Side-chain changes in a nanobody designed against a Pleurotus ostreatus A/B barrel protein

The starting design was a 116-residue nanobody (VHH), modelled with all three CDR loops against the stress-response A/B barrel domain-containing protein of Pleurotus ostreatus. All structures and outcomes here were predicted by computation, and none was measured. Residues are numbered sequentially along each chain, not by an antibody scheme.

Target sequence: MTYIHFALSKFKPEVDAAAKDAIFQKAGELVKQLDVPGLIRVHAGPPADPTYAGGYEFALTAEFEDIRGFQAYLPHPAHIKLLKLTKGLTIPSSLISYQIDTSKKVAAKL

Starting nanobody sequence: EVQLVESGGGLVQAGGSLRLSCAASGSISLILERGWYRQAPGKQRVVVASIYIDGEIEYSNSVKGRFTISRDNAKNTVYLQMNSLKPEDTAVYYCWLEDFLQREYWGQGTQVTVSS

The interface was partly nonpolar. Binder Leu30 and Phe100 lay against target Leu74, binder Leu32 against target Leu83, and binder Ile53 against target Ile80, all on a helical surface, while binder Gln102 reached Leu95 in a target loop. Two target lysines formed salt bridges: Lys84 with binder Asp54 and Glu56, and Lys87 with binder Glu33 and Glu98. Binder Tyr52 touched both lysines and target Ile80.

Step 1. Relative to the starting design, Leu30Phe in CDR1 made the nanobody an equivalent binder in the prediction. The ring kept the leucine's contact with target Leu74 and added target Pro75, and binder Asp54 came to touch target Ile80. The extra nonpolar contact brought no evident benefit, and Leu30 was kept.

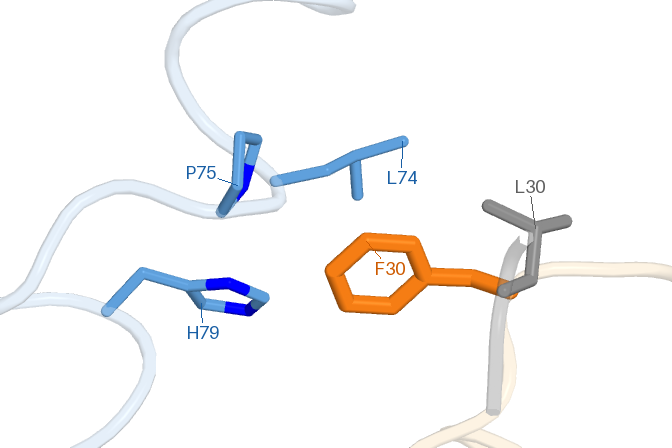
Leu30Phe beside target Leu74, Pro75 and His79, with the old side chain in gray, the new one in orange and target residues in blue. The close-ups each come from a single predicted structure, whose polar contacts are dashed; a bond that most other predictions lack is treated as absent in the text.

Step 2. In the Asp54Ala variant, changed in CDR2, predicted recognition of the target was poorer than in the best design so far. Aspartate had paired with target Lys84, which a methyl group cannot do. The variant could not be placed reliably on the target, so its contacts were unknown, and the change was dropped.

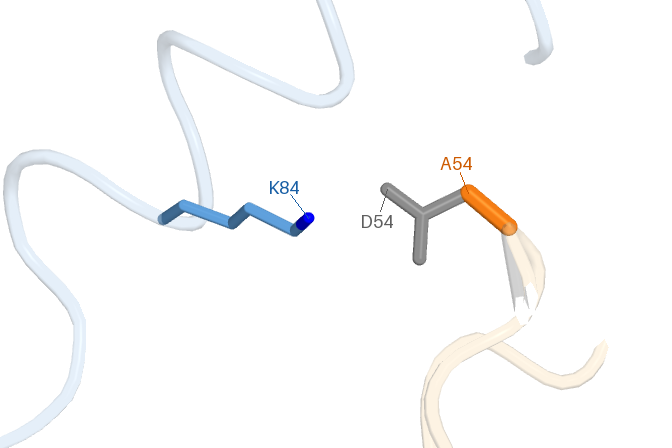
Asp54Ala near target Lys84, with the variant laid onto the earlier design's pose.

Step 3. Asp54Gln, at the same CDR2 position, was computed to be binding-neutral. Glutamine gave up the salt bridge and rested against target Ile80, while binder Glu58 formed a new bridge to target Lys84. A charge at position 54 therefore seemed dispensable, perhaps because a longer side chain and a neighbouring acid could compensate. Asp54 stayed.

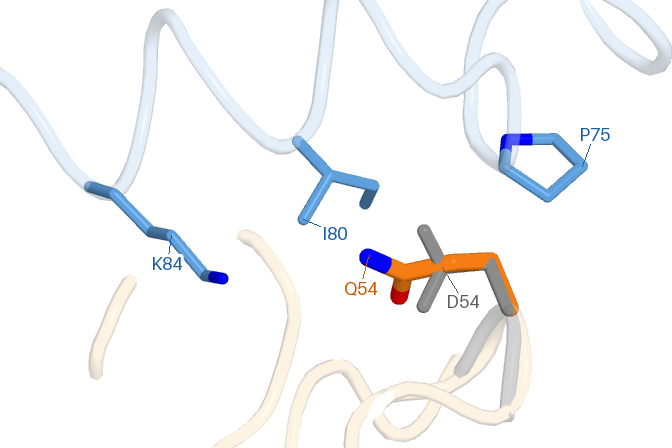
Asp54Gln with target Pro75, Ile80 and Lys84, the old binder laid onto the new pose.

Step 4. Phe100Asn in CDR3 made the nanobody a poorer predicted binder than the best design so far. The phenyl ring had covered target Leu74, and with asparagine the model found no dependable binding arrangement. A small polar amide was probably a poor substitute on this nonpolar patch, and Phe100 was retained.

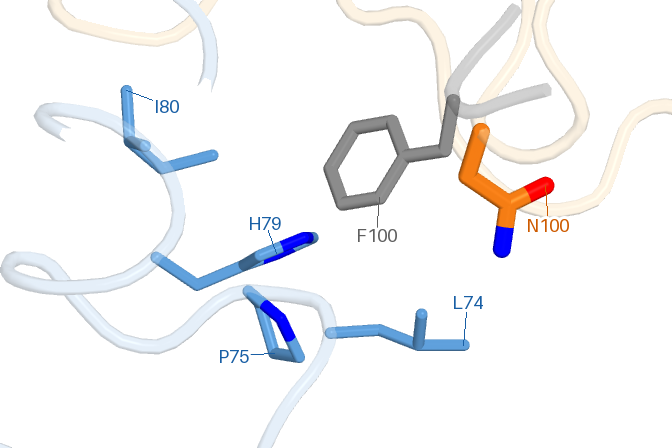
Phe100Asn near target Leu74, Pro75, His79 and Ile80, with the variant laid onto the earlier design's pose.

Step 5. With Tyr52Leu in CDR2, modelled recognition was about equal to that of the best design so far. Tyrosine had spanned target Ile80, Lys84 and Lys87, whereas leucine reached only Lys84. The ring's wider coverage apparently contributed little, but the change offered no advantage and was not kept.

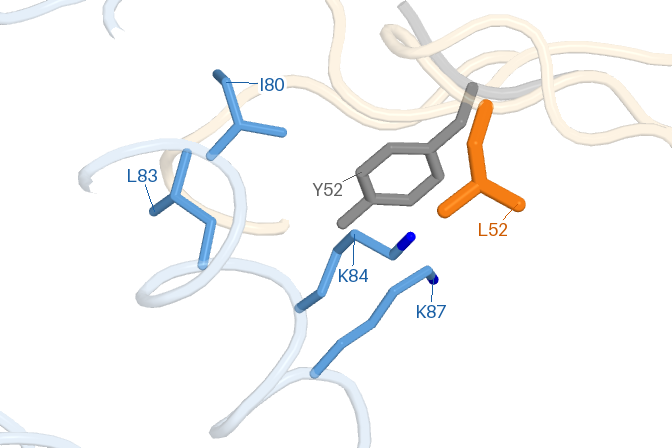
Tyr52Leu with target Ile80, Leu83, Lys84 and Lys87.

Step 6. Glu33Asp in CDR1 was predicted to be neutral for binding. Although one methylene shorter, aspartate still formed the salt bridge with target Lys87, whose flexible side chain could presumably meet either acid. Glu33 remained.

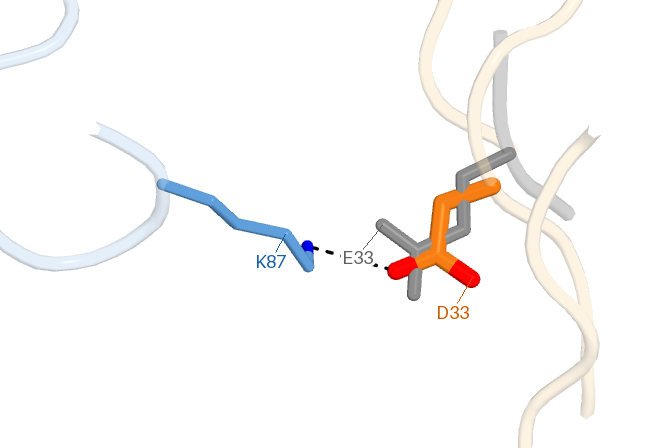
Glu33Asp and target Lys87.

Step 7. Compared with the best design so far, Glu98Trp in CDR3 gave an equivalent binder in the model. The salt bridge to target Lys87 was replaced by only a glancing contact from the indole. The loss may have been tolerated because binder Glu33 still paired with that lysine. Glu98 was left in place.

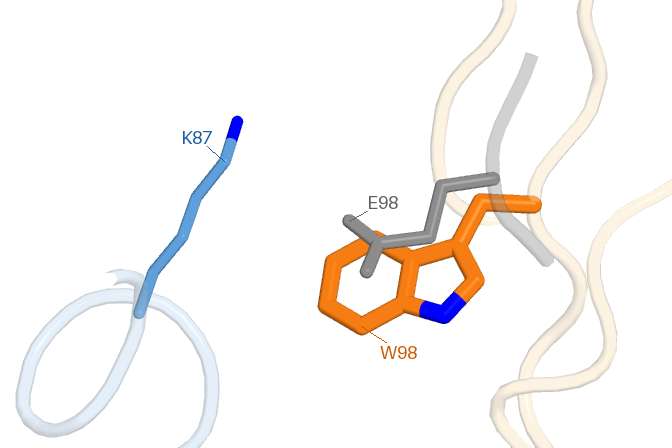
Glu98Trp and target Lys87.

Step 8. In the Tyr52Phe variant, predicted recognition matched that of the best design so far. The CDR2 ring kept its contacts with target Ile80, Lys84 and Lys87, suggesting that the hydroxyl added little. The change was not adopted.

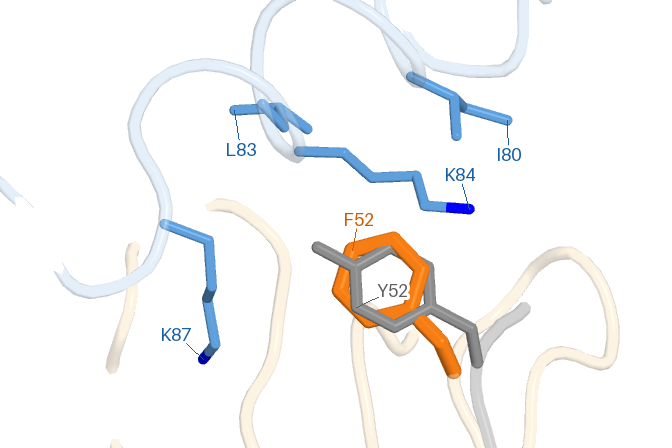
Tyr52Phe with target Ile80, Leu83, Lys84 and Lys87.

Step 9. Asp54Gly in CDR2 was a predicted loss for binding. It removed the side chain that had paired with target Lys84 and, like alanine, left the position of the nanobody uncertain. Since glutamine had been tolerated, the likelier cause was the lack of a sizeable polar side chain rather than of charge alone. The starting design remained the best so far.

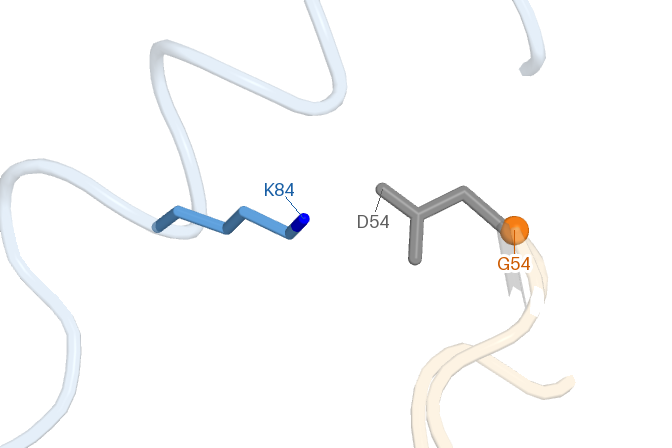
Asp54Gly near target Lys84, with the variant laid onto the earlier design's pose.

Step 10. Relative to the best design so far, Leu30Asn in CDR1 made the nanobody a better predicted binder. Leucine had touched target Leu74, while asparagine made no consistent contact with the target. The gains lay elsewhere: binder Leu101 met target Leu74, binder Leu32 reached target Ile80, and binder Gln102 reached target Leu83. Removing nonpolar bulk, which phenylalanine had preserved, may have let the loops settle differently on the helical surface. Asn30 was carried forward.

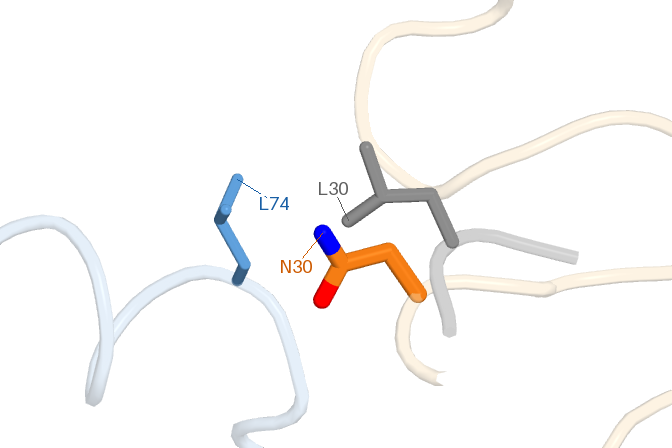
Leu30Asn and target Leu74.

Step 11. With Tyr52Asn in CDR2, computed recognition was level with that of the new best design. Tyrosine by then touched only target Lys84, and asparagine had no lasting contact. Binder Leu32 lost target Ile80 and binder Glu56 lost its bridge to Lys84, while binder Phe100 gained target Leu83. These shifts may have offset one another, and Tyr52 was kept.

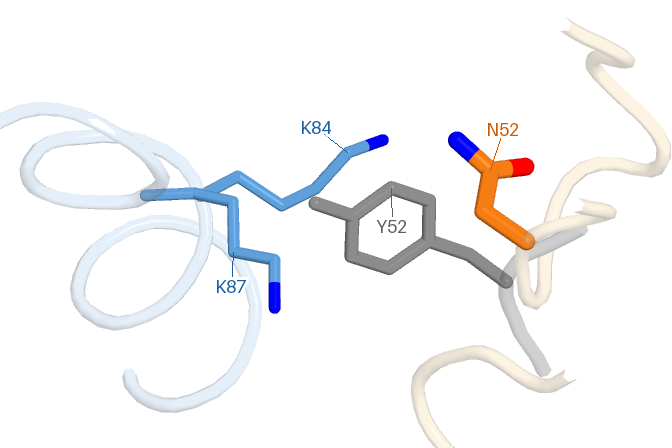
Tyr52Asn with target Lys84 and Lys87.

Step 12. Leu32Phe in CDR1 was a predicted gain for binding. Phenylalanine preserved the leucine's contacts with target Ile80 and Leu83 and extended to target Lys84. The broad ring probably covered this face of the helix more fully, including the aliphatic stem of the lysine. Phe32 joined Asn30 in the best design so far.

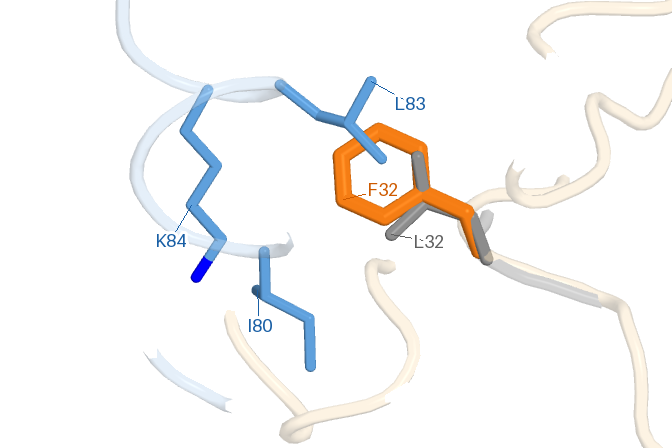
Leu32Phe with target Ile80, Leu83 and Lys84.

Step 13. Tyr52Phe, now tested alongside Asn30 and Phe32, gave a binder predicted to be equivalent to the best design so far. Either ring at this CDR2 position touched only target Lys84, so the hydroxyl again appeared unimportant. Tyr52 stayed.

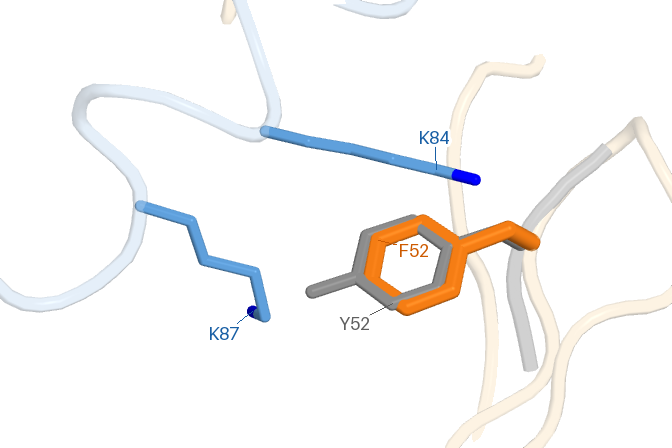
Tyr52Phe with target Lys84 and Lys87.

Step 14. In the Gln102Trp variant, changed in CDR3, predicted recognition was improved over the best design so far. Glutamine had touched target Leu83 and Leu95. Tryptophan kept both and added Ala7 and Ile96 on the target's strands, and binder Phe100 gained target His79 and Leu83. The large indole likely suited this nonpolar site between helix and strands better than a polar amide did. Trp102 was carried forward.

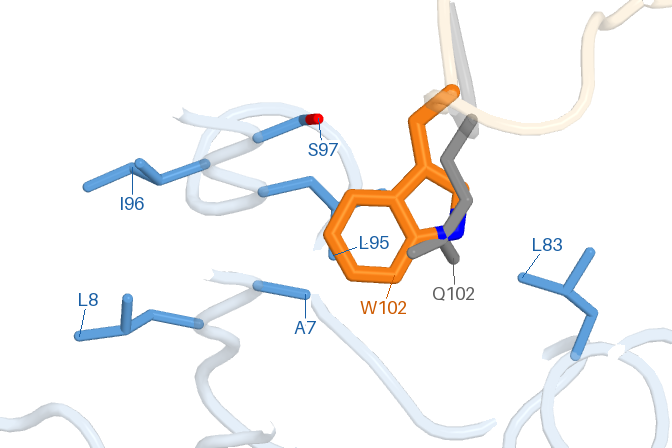
Gln102Trp with target Ala7, Leu8, Leu83, Leu95, Ile96 and Ser97.

Step 15. Glu56Asp in CDR2 was binding-neutral in the prediction. The shorter acid maintained the salt bridge with target Lys84, so side-chain length seemed to matter little, as at binder position 33. Glu56 was retained.

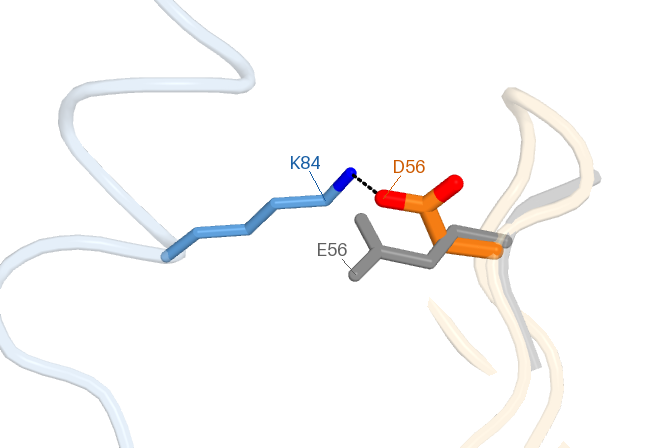
Glu56Asp and target Lys84.

Step 16. Against the best design so far, Glu58Asp in CDR2 produced an equivalent predicted binder. Neither acid made sustained contact with the target, consistent with a position outside the interface in this design. The change was not kept.

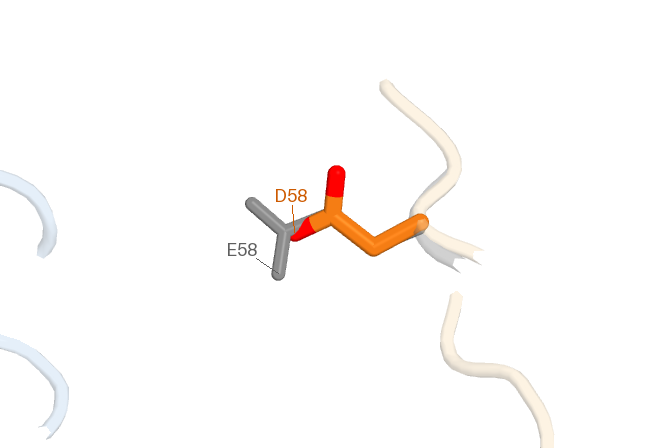
Glu58Asp, with no target residue close enough to be drawn.

The best design overall was that of step 14, carrying Leu30Asn, Leu32Phe and Gln102Trp. It was predicted to bind far better than the starting design, and its interface was modelled with confidence.

Final nanobody sequence: EVQLVESGGGLVQAGGSLRLSCAASGSISNIFERGWYRQAPGKQRVVVASIYIDGEIEYSNSVKGRFTISRDNAKNTVYLQMNSLKPEDTAVYYCWLEDFLWREYWGQGTQVTVSS

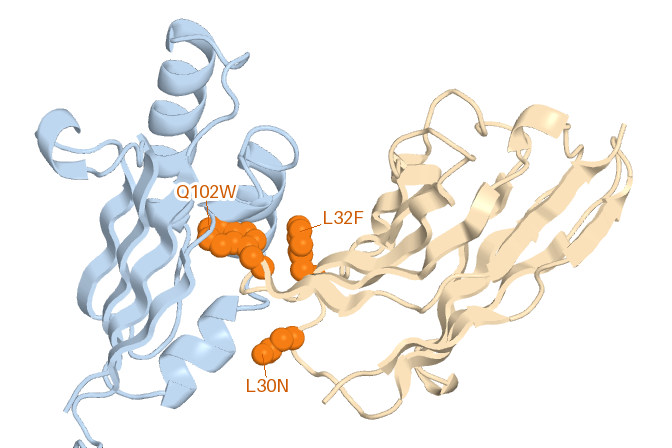
The whole final complex, with the target in pale blue, the binder in pale orange and the side chains that differ from the start as orange spheres.

For this target, the predictions favored broad nonpolar coverage of the helical surface and adjoining strands, with aromatic residues at three binder positions. Phe32 covered target Ile80, Leu83 and Lys84; Phe100 covered target Leu74, Pro75, His79 and Leu83; and Trp102 covered target Ala7, Leu83, Leu95 and Ile96. Binder Ile53, against target Ile80, and binder Leu101, against target Phe70 and Leu74, completed the patch, though neither was varied. Bulk was not favored everywhere: at binder position 30, a small polar residue clear of the target was preferred to leucine, and phenylalanine added nothing.

Acidic partners for the target's lysines remained in the final model, with binder Asp54 and Glu56 at Lys84 and binder Glu33 and Glu98 at Lys87. Either acid served at positions 33 and 56, a single bridge could be given up at 54 or 98, and position 52 tolerated aromatic, aliphatic and polar residues. The predictions argued against trimming binder position 54 to alanine or glycine, and against replacing the ring at position 100 with a small polar side chain such as asparagine.